Interviewer: The target is a DNA-directed DNA polymerase from Deinococcus, and the sequence may cover only one domain of it.
Target sequence: MSYCKSLSKLASGQHKPDGLTVILPADADAVTAALPIEAFYGIGPKTAERLNALDVHTGQDLRRFSLQELQQRFGKVGQHYYNIVRGIDERPVDPSDDRKSVGSEDTFESDIRDLQLLQHTLADIAGRTAARLAHHHFAGRTITLKINFANFQQLTRQTTLPVALSTPEALHRVAVLLLTPALLQGRAVRLLGITVSALQDADQLPAQPALFQDV
Starting binder, a 94-residue minibinder: SREARRAAALFEDLLLRYMELDVEIQDRADQPEHANLFDELEQNPEFQAKLQRLNALFEEFAAAILNGDYSNVDSYTAQIRQLLREMTEIMRSQ

Predicted starting complex, target first:
Amino acid sequence: MSYCKSLSKLASGQHKPDGLTVILPADADAVTAALPIEAFYGIGPKTAERLNALDVHTGQDLRRFSLQELQQRFGKVGQHYYNIVRGIDERPVDPSDDRKSVGSEDTFESDIRDLQLLQHTLADIAGRTAARLAHHHFAGRTITLKINFANFQQLTRQTTLPVALSTPEALHRVAVLLLTPALLQGRAVRLLGITVSALQDADQLPAQPALFQDV
Amino acid sequence: SREARRAAALFEDLLLRYMELDVEIQDRADQPEHANLFDELEQNPEFQAKLQRLNALFEEFAAAILNGDYSNVDSYTAQIRQLLREMTEIMRSQ
Repeated sequence: MSYCKSLSKLASGQHKPDGLTVILPADADAVTAALPIEAFYGIGPKTAERLNALDVHTGQDLRRFSLQELQQRFGKVGQHYYNIVRGIDERPVDPSDDRKSVGSEDTFESDIRDLQLLQHTLADIAGRTAARLAHHHFAGRTITLKINFANFQQLTRQTTLPVALSTPEALHRVAVLLLTPALLQGRAVRLLGITVSALQDADQLPAQPALFQDV
Repeated sequence: SREARRAAALFEDLLLRYMELDVEIQDRADQPEHANLFDELEQNPEFQAKLQRLNALFEEFAAAILNGDYSNVDSYTAQIRQLLREMTEIMRSQ
């Protein structure tokens, strides 16, 4: 199995959440400061409207409030707001939604060597993966390509993006970029797979422009 | 809106360039003569500073798009492109 690293893992002093519903890392201050208030766990649309009325739109804005101020304004829930913008989550994870990754794969009837054909086969895999993401209301920031070669070697390659993806077109485009001639080294491929991880609840994401439409 | 579509297209192009750099690092690091590339980049202060700036700019640009603020789209695009070029040069010089 090939060990993959990415640009996001090269950043000194930067840590990624282990799971979206469990822990916000304590050392992710810059990341949480820039997030829209709606992106925080436990802040729904009505709460976001109240915070926006106080001119609070980002984690940085909310961090300006002391614990005492938040408790005075919001009562007991003020402790929760204080904690979540600092990467502290005191509440249990919803056990009905503890999935860490979503993916699909195909084993080919005949092994494939041609790069363009392999790239084309990824479209169907991307479509099924996106449908499973949609079924669970997920988007994810990490896309992993899985390859099994005819010679029984296996490897994976991944990339982590600054935004979460969920559409067939976006997943296909990323998977095609990951699948390079240098990775294949002329070997015939028996299986391709796409896995999406670093999942976020798509219903709680801010509205985003459509990405990778009509590529 | 036309501005929103243009901003999304520019952001998409920047993501593609980001991924191209990431994939080039990975392909290069698989070569025996560059087996230490990740360690060299991790220990390179200039590369790390540019990577931190790059991540911050992506976050700012995404937040601007989400808020419907397109006034700085060209500035974000130019700065991110320049950083990606500079980081690519540093990586290739290792």

Designer: Nothing here is measured: a model predicts every structure, and its own score of the interface stands in for binding.

Interviewer: The first variant pairs p.Gln26Gly, in the binder's first helix, with p.Met87Tyr, in its fourth. How does it do against the starting design, our first baseline?

Designer: Computed binding goes down by a wide margin, so the baseline stays. In the baseline, the binder's Gln26 lies against the target's Arg157 and hydrogen-bonds to the backbone of the target's Gln158. Gly26 holds on to neither. Residue 87 has no steady target contact as Met or Tyr. The lost polar side chain is the likelier cause, though the pose also shifts and two edits are in play.

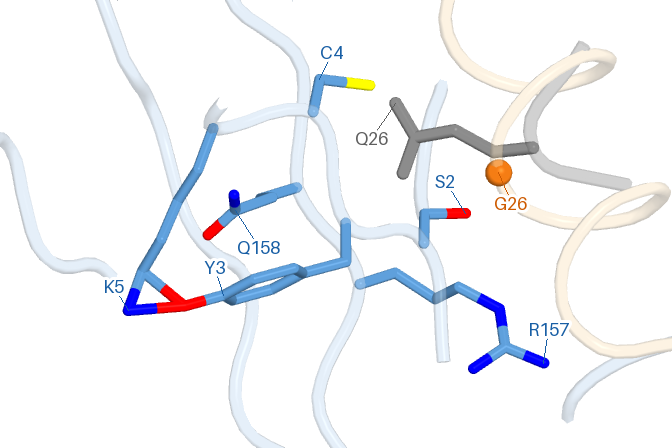
Close-up of p.Gln26Gly, with the old side chain in gray, the new residue in orange and target residues including Arg157 and Gln158 in blue. Here and below, any dashes link polar atoms that lie close in one sampled model; the text follows the consensus of the predictions, so the two can differ.

Interviewer: And p.Gln26Gly alone, with Met87 left in place?

Designer: It ranks far lower than the baseline, which again stands. This variant isolates the edit: losing Gln26 is enough for a large predicted drop. Glycine has no side chain with which to replace the contacts to the target's Arg157 and Gln158, and that probably explains the result. A new contact between the binder's Glu12 and the target's Leu211 doesn't make up for it.

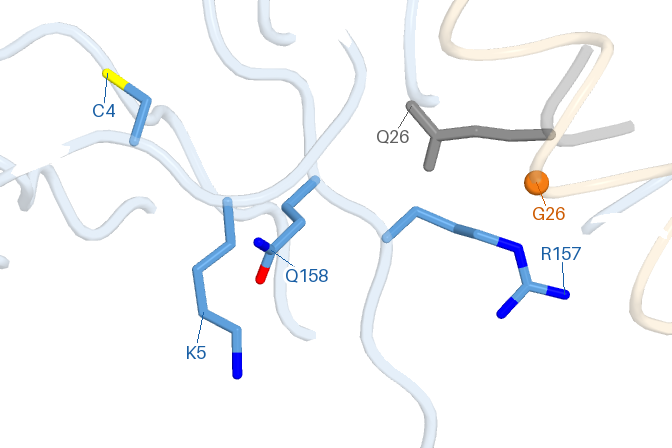
Close-up of the single edit p.Gln26Gly beside the target's Arg157 and Gln158.

Interviewer: Next is p.Leu66Gly, in the third helix. Leu66 touches the target, so what happens when it becomes glycine?

Designer: This edit is predicted to boost binding, and it is carried forward into the new baseline. Leu66 rests on the target's Pro206, Ala207 and Gln208, while Gly66 only grazes the last two. Elsewhere, the binder's Phe11 gains contact with the target's Pro209. Perhaps the bulk of leucine is poorly suited to this spot, but the contacts alone don't settle why losing it helps.

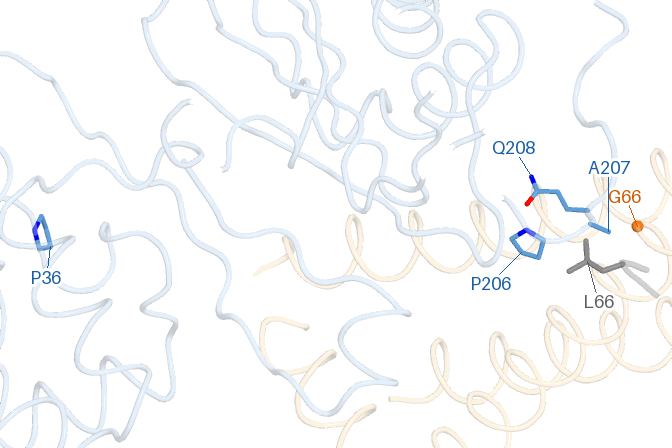
Close-up of p.Leu66Gly near the target's Pro206, Ala207 and Gln208.

Interviewer: Now two edits in helix 1, p.Leu16Thr and p.Asp27Glu. Where do they leave us?

Designer: Superior to the baseline by the score, so both are kept. Leu16 touches the target's Arg173 and Phe212; Thr16 touches Leu177 instead. Asp27 forms a salt bridge with the target's Arg157, a hydrogen bond to Thr180 and a contact with Ala182. Glu27 keeps the last two but loses the salt bridge. The contacts don't explain the gain, and since the edits arrive together, neither can claim it.

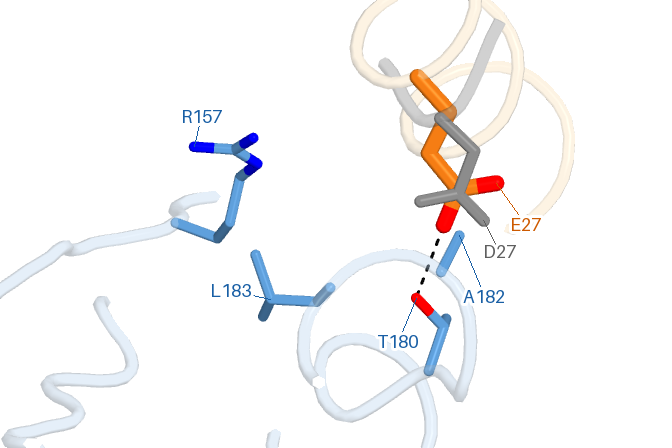
Close-up of p.Asp27Glu with the target's Arg157, Thr180 and Ala182.

Interviewer: Three more edits in helix 1: p.Ala4Tyr, p.Glu12Asp and p.Met19Ile. What does the model make of them?

Designer: Computed binding goes up, and all three join the baseline. Ala4 has no steady target contact, whereas Tyr4 lies on the target's Pro209 and hydrogen-bonds to the backbone of Ala210. Asp12 preserves Glu12's hydrogen bond to the backbone of the target's Phe212 but gives up contact with Leu211. Ile19 stays against Leu161, Val174 and Leu177, leaving Thr159. Tyr4's new contacts may help, but the variant can't separate the three edits.

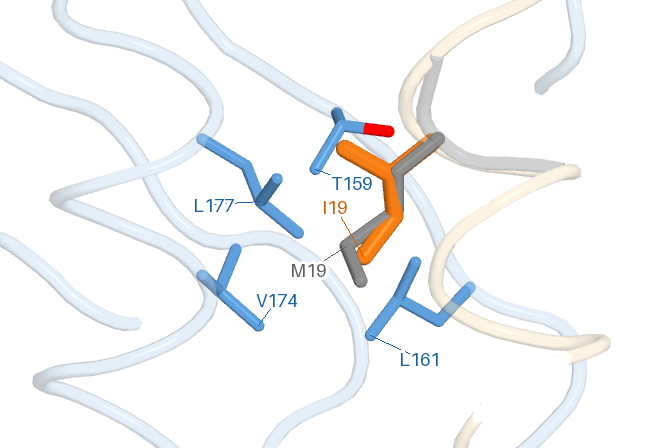
Close-up of p.Met19Ile, the old binder laid onto the new pose, with the target's Leu161, Val174 and Leu177.

Interviewer: Then a single edit in helix 3, p.Ala63Pro. Does it matter?

Designer: Barely: the score is level with the baseline, which doesn't change. Both Ala63 and Pro63 merely brush the target's Ala207. With so little contact at stake, a flat result is unsurprising. Proline often disturbs a helix, but no penalty shows up here.

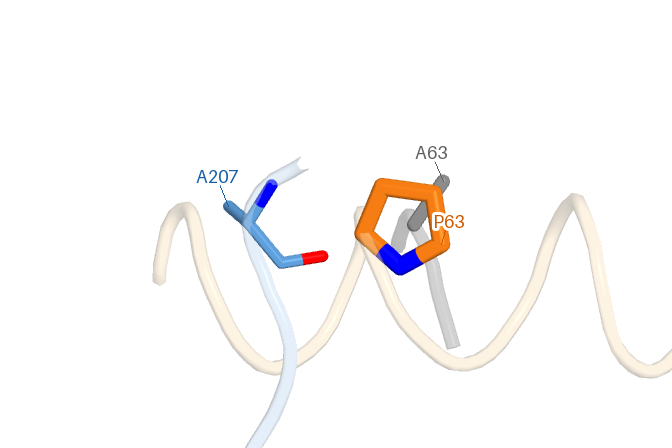
Close-up of p.Ala63Pro beside the target's Ala207.

Interviewer: How about p.Val23Ala and p.Glu27Asn in helix 1, together with p.Asp39Gln in helix 2?

Designer: The variant ties with the baseline, so none of the three is adopted. Val23 sits on the target's Leu178; the smaller Ala23 only skims that area, while the binder's Ile19 picks up Leu178. Asn27 hydrogen-bonds to the target's Arg157 and Thr180, where Glu27 bonds to Thr180 and touches Ala182. Residue 39 makes no steady contact either way. Asn27 is polar like Glu27, which may be why the hydrogen bonding survives.

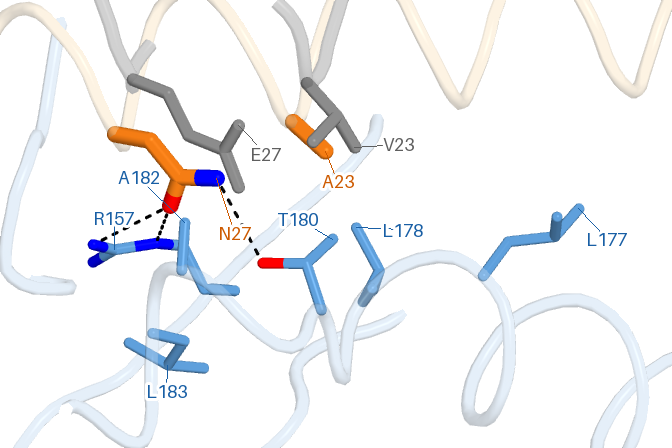
Close-up of p.Glu27Asn and p.Val23Ala with the target's Arg157, Leu178 and Thr180.

Interviewer: Helix 2 next, with p.Glu42Gln alone. What does removing that charge do?

Designer: No real change in computed binding, and the baseline keeps Glu42. That side chain touches the target's His15, while Gln42 touches Leu10. The negative charge is apparently not essential here.

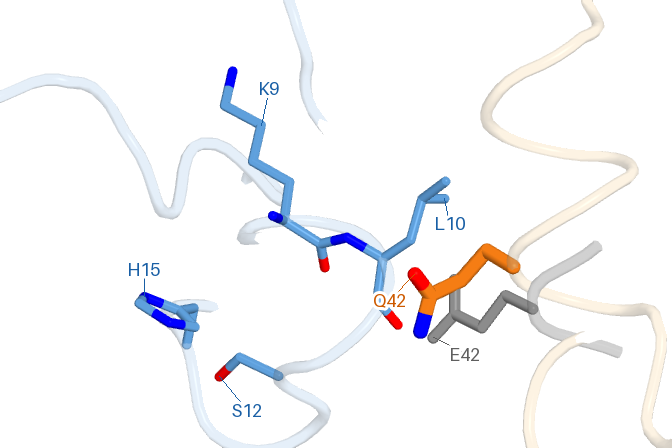
Close-up of p.Glu42Gln with the target's Leu10 and His15.

Interviewer: And p.Phe38His, in the same helix?

Designer: It matches the baseline by the score and isn't carried forward. Phe38 leans on the target's Lys9; His38 has no steady contact. The binder's Asn55 gains one with Pro162, but whether that compensates is unclear. The Phe38 contact may simply contribute little.

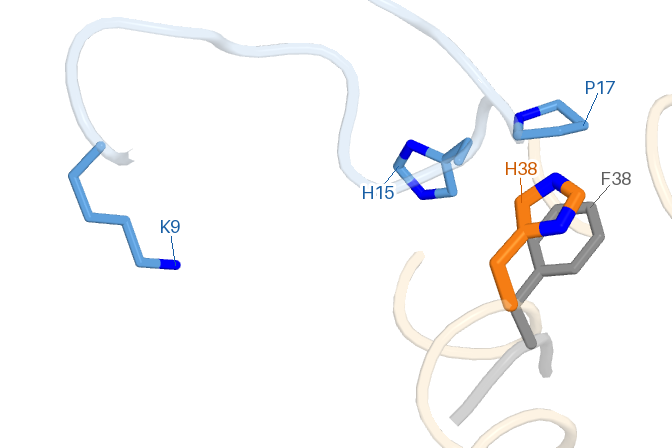
Close-up of p.Phe38His near the target's Lys9 and His15.

Interviewer: The next variant spreads out: p.Ala9His in helix 1, p.Asp39Asn in helix 2 and p.Phe58Trp in helix 3. Better or worse?

Designer: Neither, as the prediction is practically unchanged and the baseline remains. His9 finds no steady contact, just like Ala9, and Asn39 only brushes the target's Lys5. Trp58 keeps Phe58's contact with Pro162, plausibly because both are large aromatics. The binder's Tyr18 loses its hydrogen bond to the backbone of the target's Thr160, while Arg5 and Leu21 gain contacts with Val215 and Leu7.

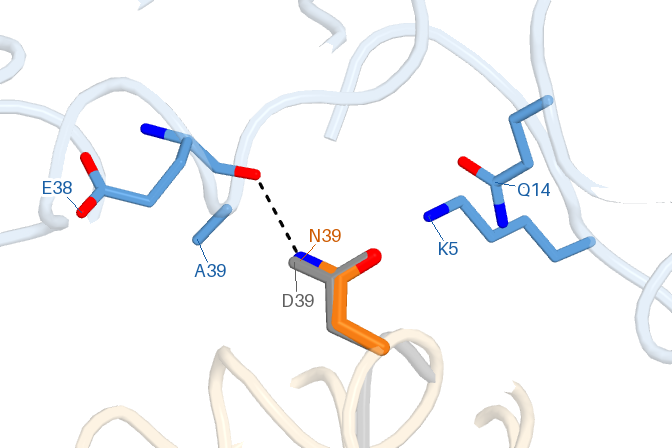
Close-up of p.Asp39Asn, the old binder laid onto the new pose, with the target's Lys5.

Interviewer: What of p.Arg5Trp, near the start of helix 1, with p.Ile65Leu in helix 3?

Designer: The two come out even with the baseline, which holds. Arg5 just reaches the target's Val215, whereas Trp5 settles on Gln213. Leu65 keeps Ile65's contact with Pro209, as might be expected of two greasy side chains of similar size. The binder's Ala62 loses its contact with Gln208, so the gain at Trp5 isn't the only change.

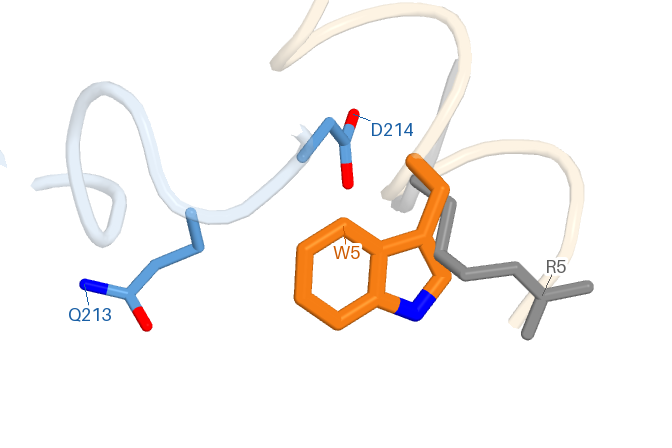
Close-up of p.Arg5Trp with the target's Gln213 and Asp214.

Interviewer: Now p.Phe38Glu and p.Asp39Val in helix 2, plus p.Ala62Ser in helix 3?

Designer: Predicted binding stays where it is, and so does the baseline. Glu38 gives up Phe38's contact with the target's Lys9 and only grazes Tyr3 and Cys4. Val39 touches nothing steadily, as before. Ala62 rests on Gln208; Ser62 has only glancing contacts around Gln208 and Pro209. The pose shifts too, but position 38 again seems tolerant.

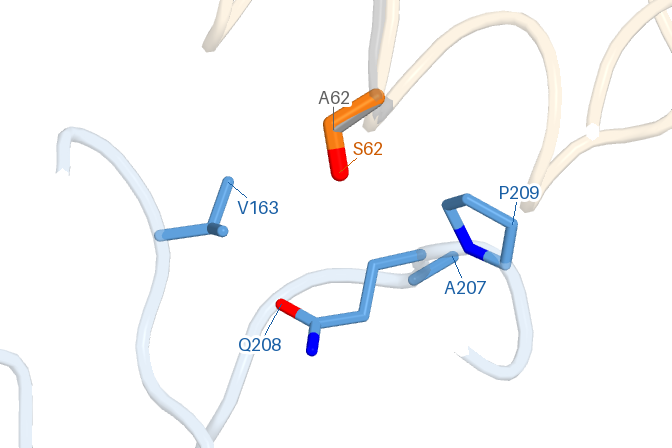
Close-up of p.Ala62Ser, the old binder laid onto the new pose, with the target's Ala207, Gln208 and Pro209.

Interviewer: Back to the tyrosine in helix 1: p.Tyr4Pro, along with p.Glu20Val in that helix and p.Glu42Trp in helix 2. How does this rank?

Designer: On a par with the baseline, so Tyr4, Glu20 and Glu42 all stay. Pro4 loses both the contact with the target's Pro209 and the hydrogen bond to Ala210's backbone. Residue 20 brushes Leu177 either way, and Trp42 drops Glu42's contact with His15. Tyr4 may therefore matter less than its contacts suggest, though the other edits and a shifted pose could mask a loss.

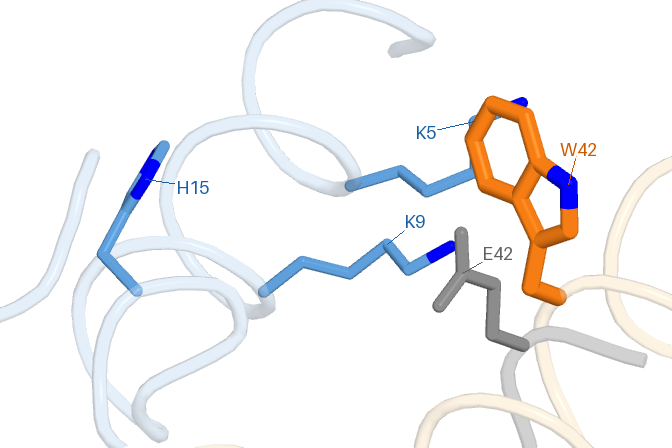
Close-up of p.Glu42Trp with the target's Lys9 and His15.

Interviewer: Then p.Thr16Asp and p.Gln26Arg in helix 1, with p.Phe38Leu in helix 2. Does position 26 accept arginine?

Designer: It appears to, since the variant scores about as well as the baseline, though it doesn't replace it. Arg26 stays against the target's Arg157 and keeps the hydrogen bond to Gln158's backbone, losing only the one to Arg157. A long polar side chain can evidently fill this role. Asp16 adds a salt bridge with Arg173, as opposite charges allow, and keeps Leu177. Leu38 loses Lys9.

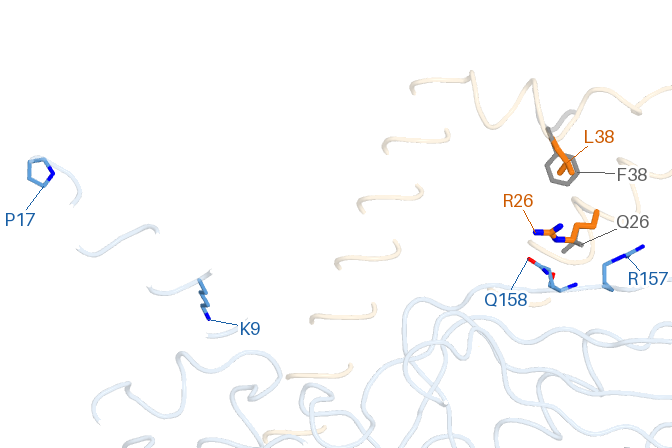
Close-up of p.Gln26Arg and p.Phe38Leu with the target's Lys9, Arg157 and Gln158.

Interviewer: Another pair: p.Glu27Asn in helix 1 and p.Phe38Met in helix 2?

Designer: Once more the score hardly moves, and the baseline is retained. Asn27 merely skims the target's Arg157, Thr180 and Ala182, without Glu27's hydrogen bond to Thr180. Met38 swaps Lys9 for Tyr3. Asn55 gains Pro162 while Leu15 loses Leu161, so with the pose shifting, the contacts give no clean reason for the tie.

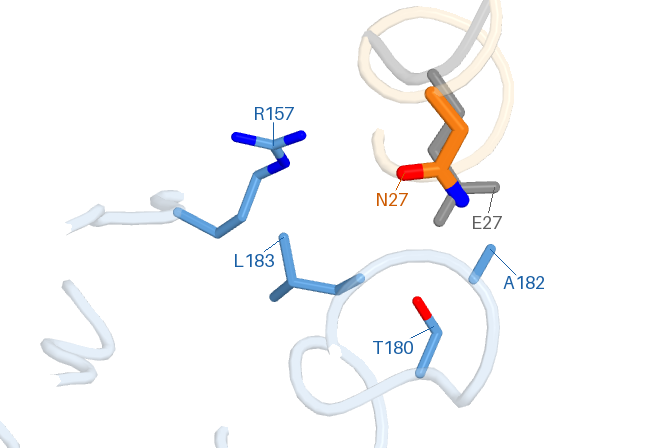
Close-up of p.Glu27Asn with the target's Arg157, Thr180 and Ala182.

Interviewer: And two aromatics in helix 1, p.Phe11Glu and p.Tyr18Ile?

Designer: They leave computed binding about the same, and neither edit is taken up. Glu11 keeps Phe11's contacts with the target's Pro209 and Leu211 but loses Val163. Ile18 only brushes Pro162, without Tyr18's contact with Leu161 or its hydrogen bond to Thr160's backbone. New contacts from Leu15 to Leu211 and Phe58 to Val163 may offset some of this.

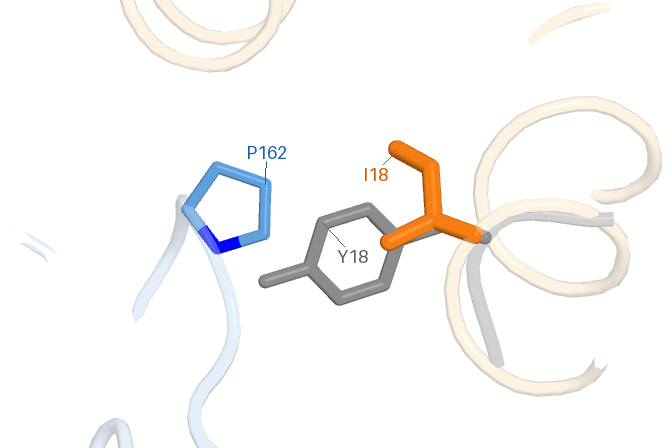
Close-up of p.Tyr18Ile, the old binder laid onto the new pose, with the target's Pro162.

Interviewer: Which design is best overall, then?

Designer: The baseline set by the Tyr4, Asp12 and Ile19 variant, which also carries Thr16, Glu27 and Gly66. It ranks far higher than the starting design by the score.
Final binder: SREYRRAAALFDDLLTRYIELDVEIQERADQPEHANLFDELEQNPEFQAKLQRLNALFEEFAAAIGNGDYSNVDSYTAQIRQLLREMTEIMRSQ

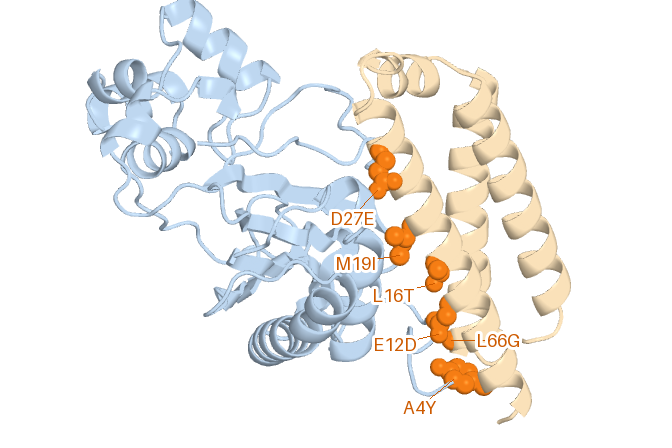
The whole final complex, target in pale blue and binder in pale orange, with side chains that differ from the start as orange spheres.

Interviewer: So what does this target want from a binder?

Designer: The predictions favor a first helix that carries most of the interface, mixing greasy and polar side chains. The clearest demand is at position 26: a long polar side chain that reaches the target's Arg157 and Gln158's backbone. Gln does this, Arg seems acceptable, and Gly is to be avoided. At position 12, an acid, Glu or Asp, bonds to Phe212's backbone. Position 19 suits a greasy side chain, Met or Ile, against Leu161, Val174 and Leu177.

In helix 3, glycine is favored over leucine at position 66, the one gain that a single edit isolates. The gains with Thr16 and Glu27, and with Tyr4, Asp12 and Ile19, belong to groups, so their shares are unknown. Asn27 and Pro4 both appear in variants that hold level.

Positions 38 and 42 tolerate very different side chains, so they look like poor places to seek large gains. Asp22 and Asp30 also contact the target, through Thr159 and through Lys5 and Arg157, but no edit tests them. Above all, a contact isn't proof of value: Leu66 has more of them than Gly66, yet ranks lower.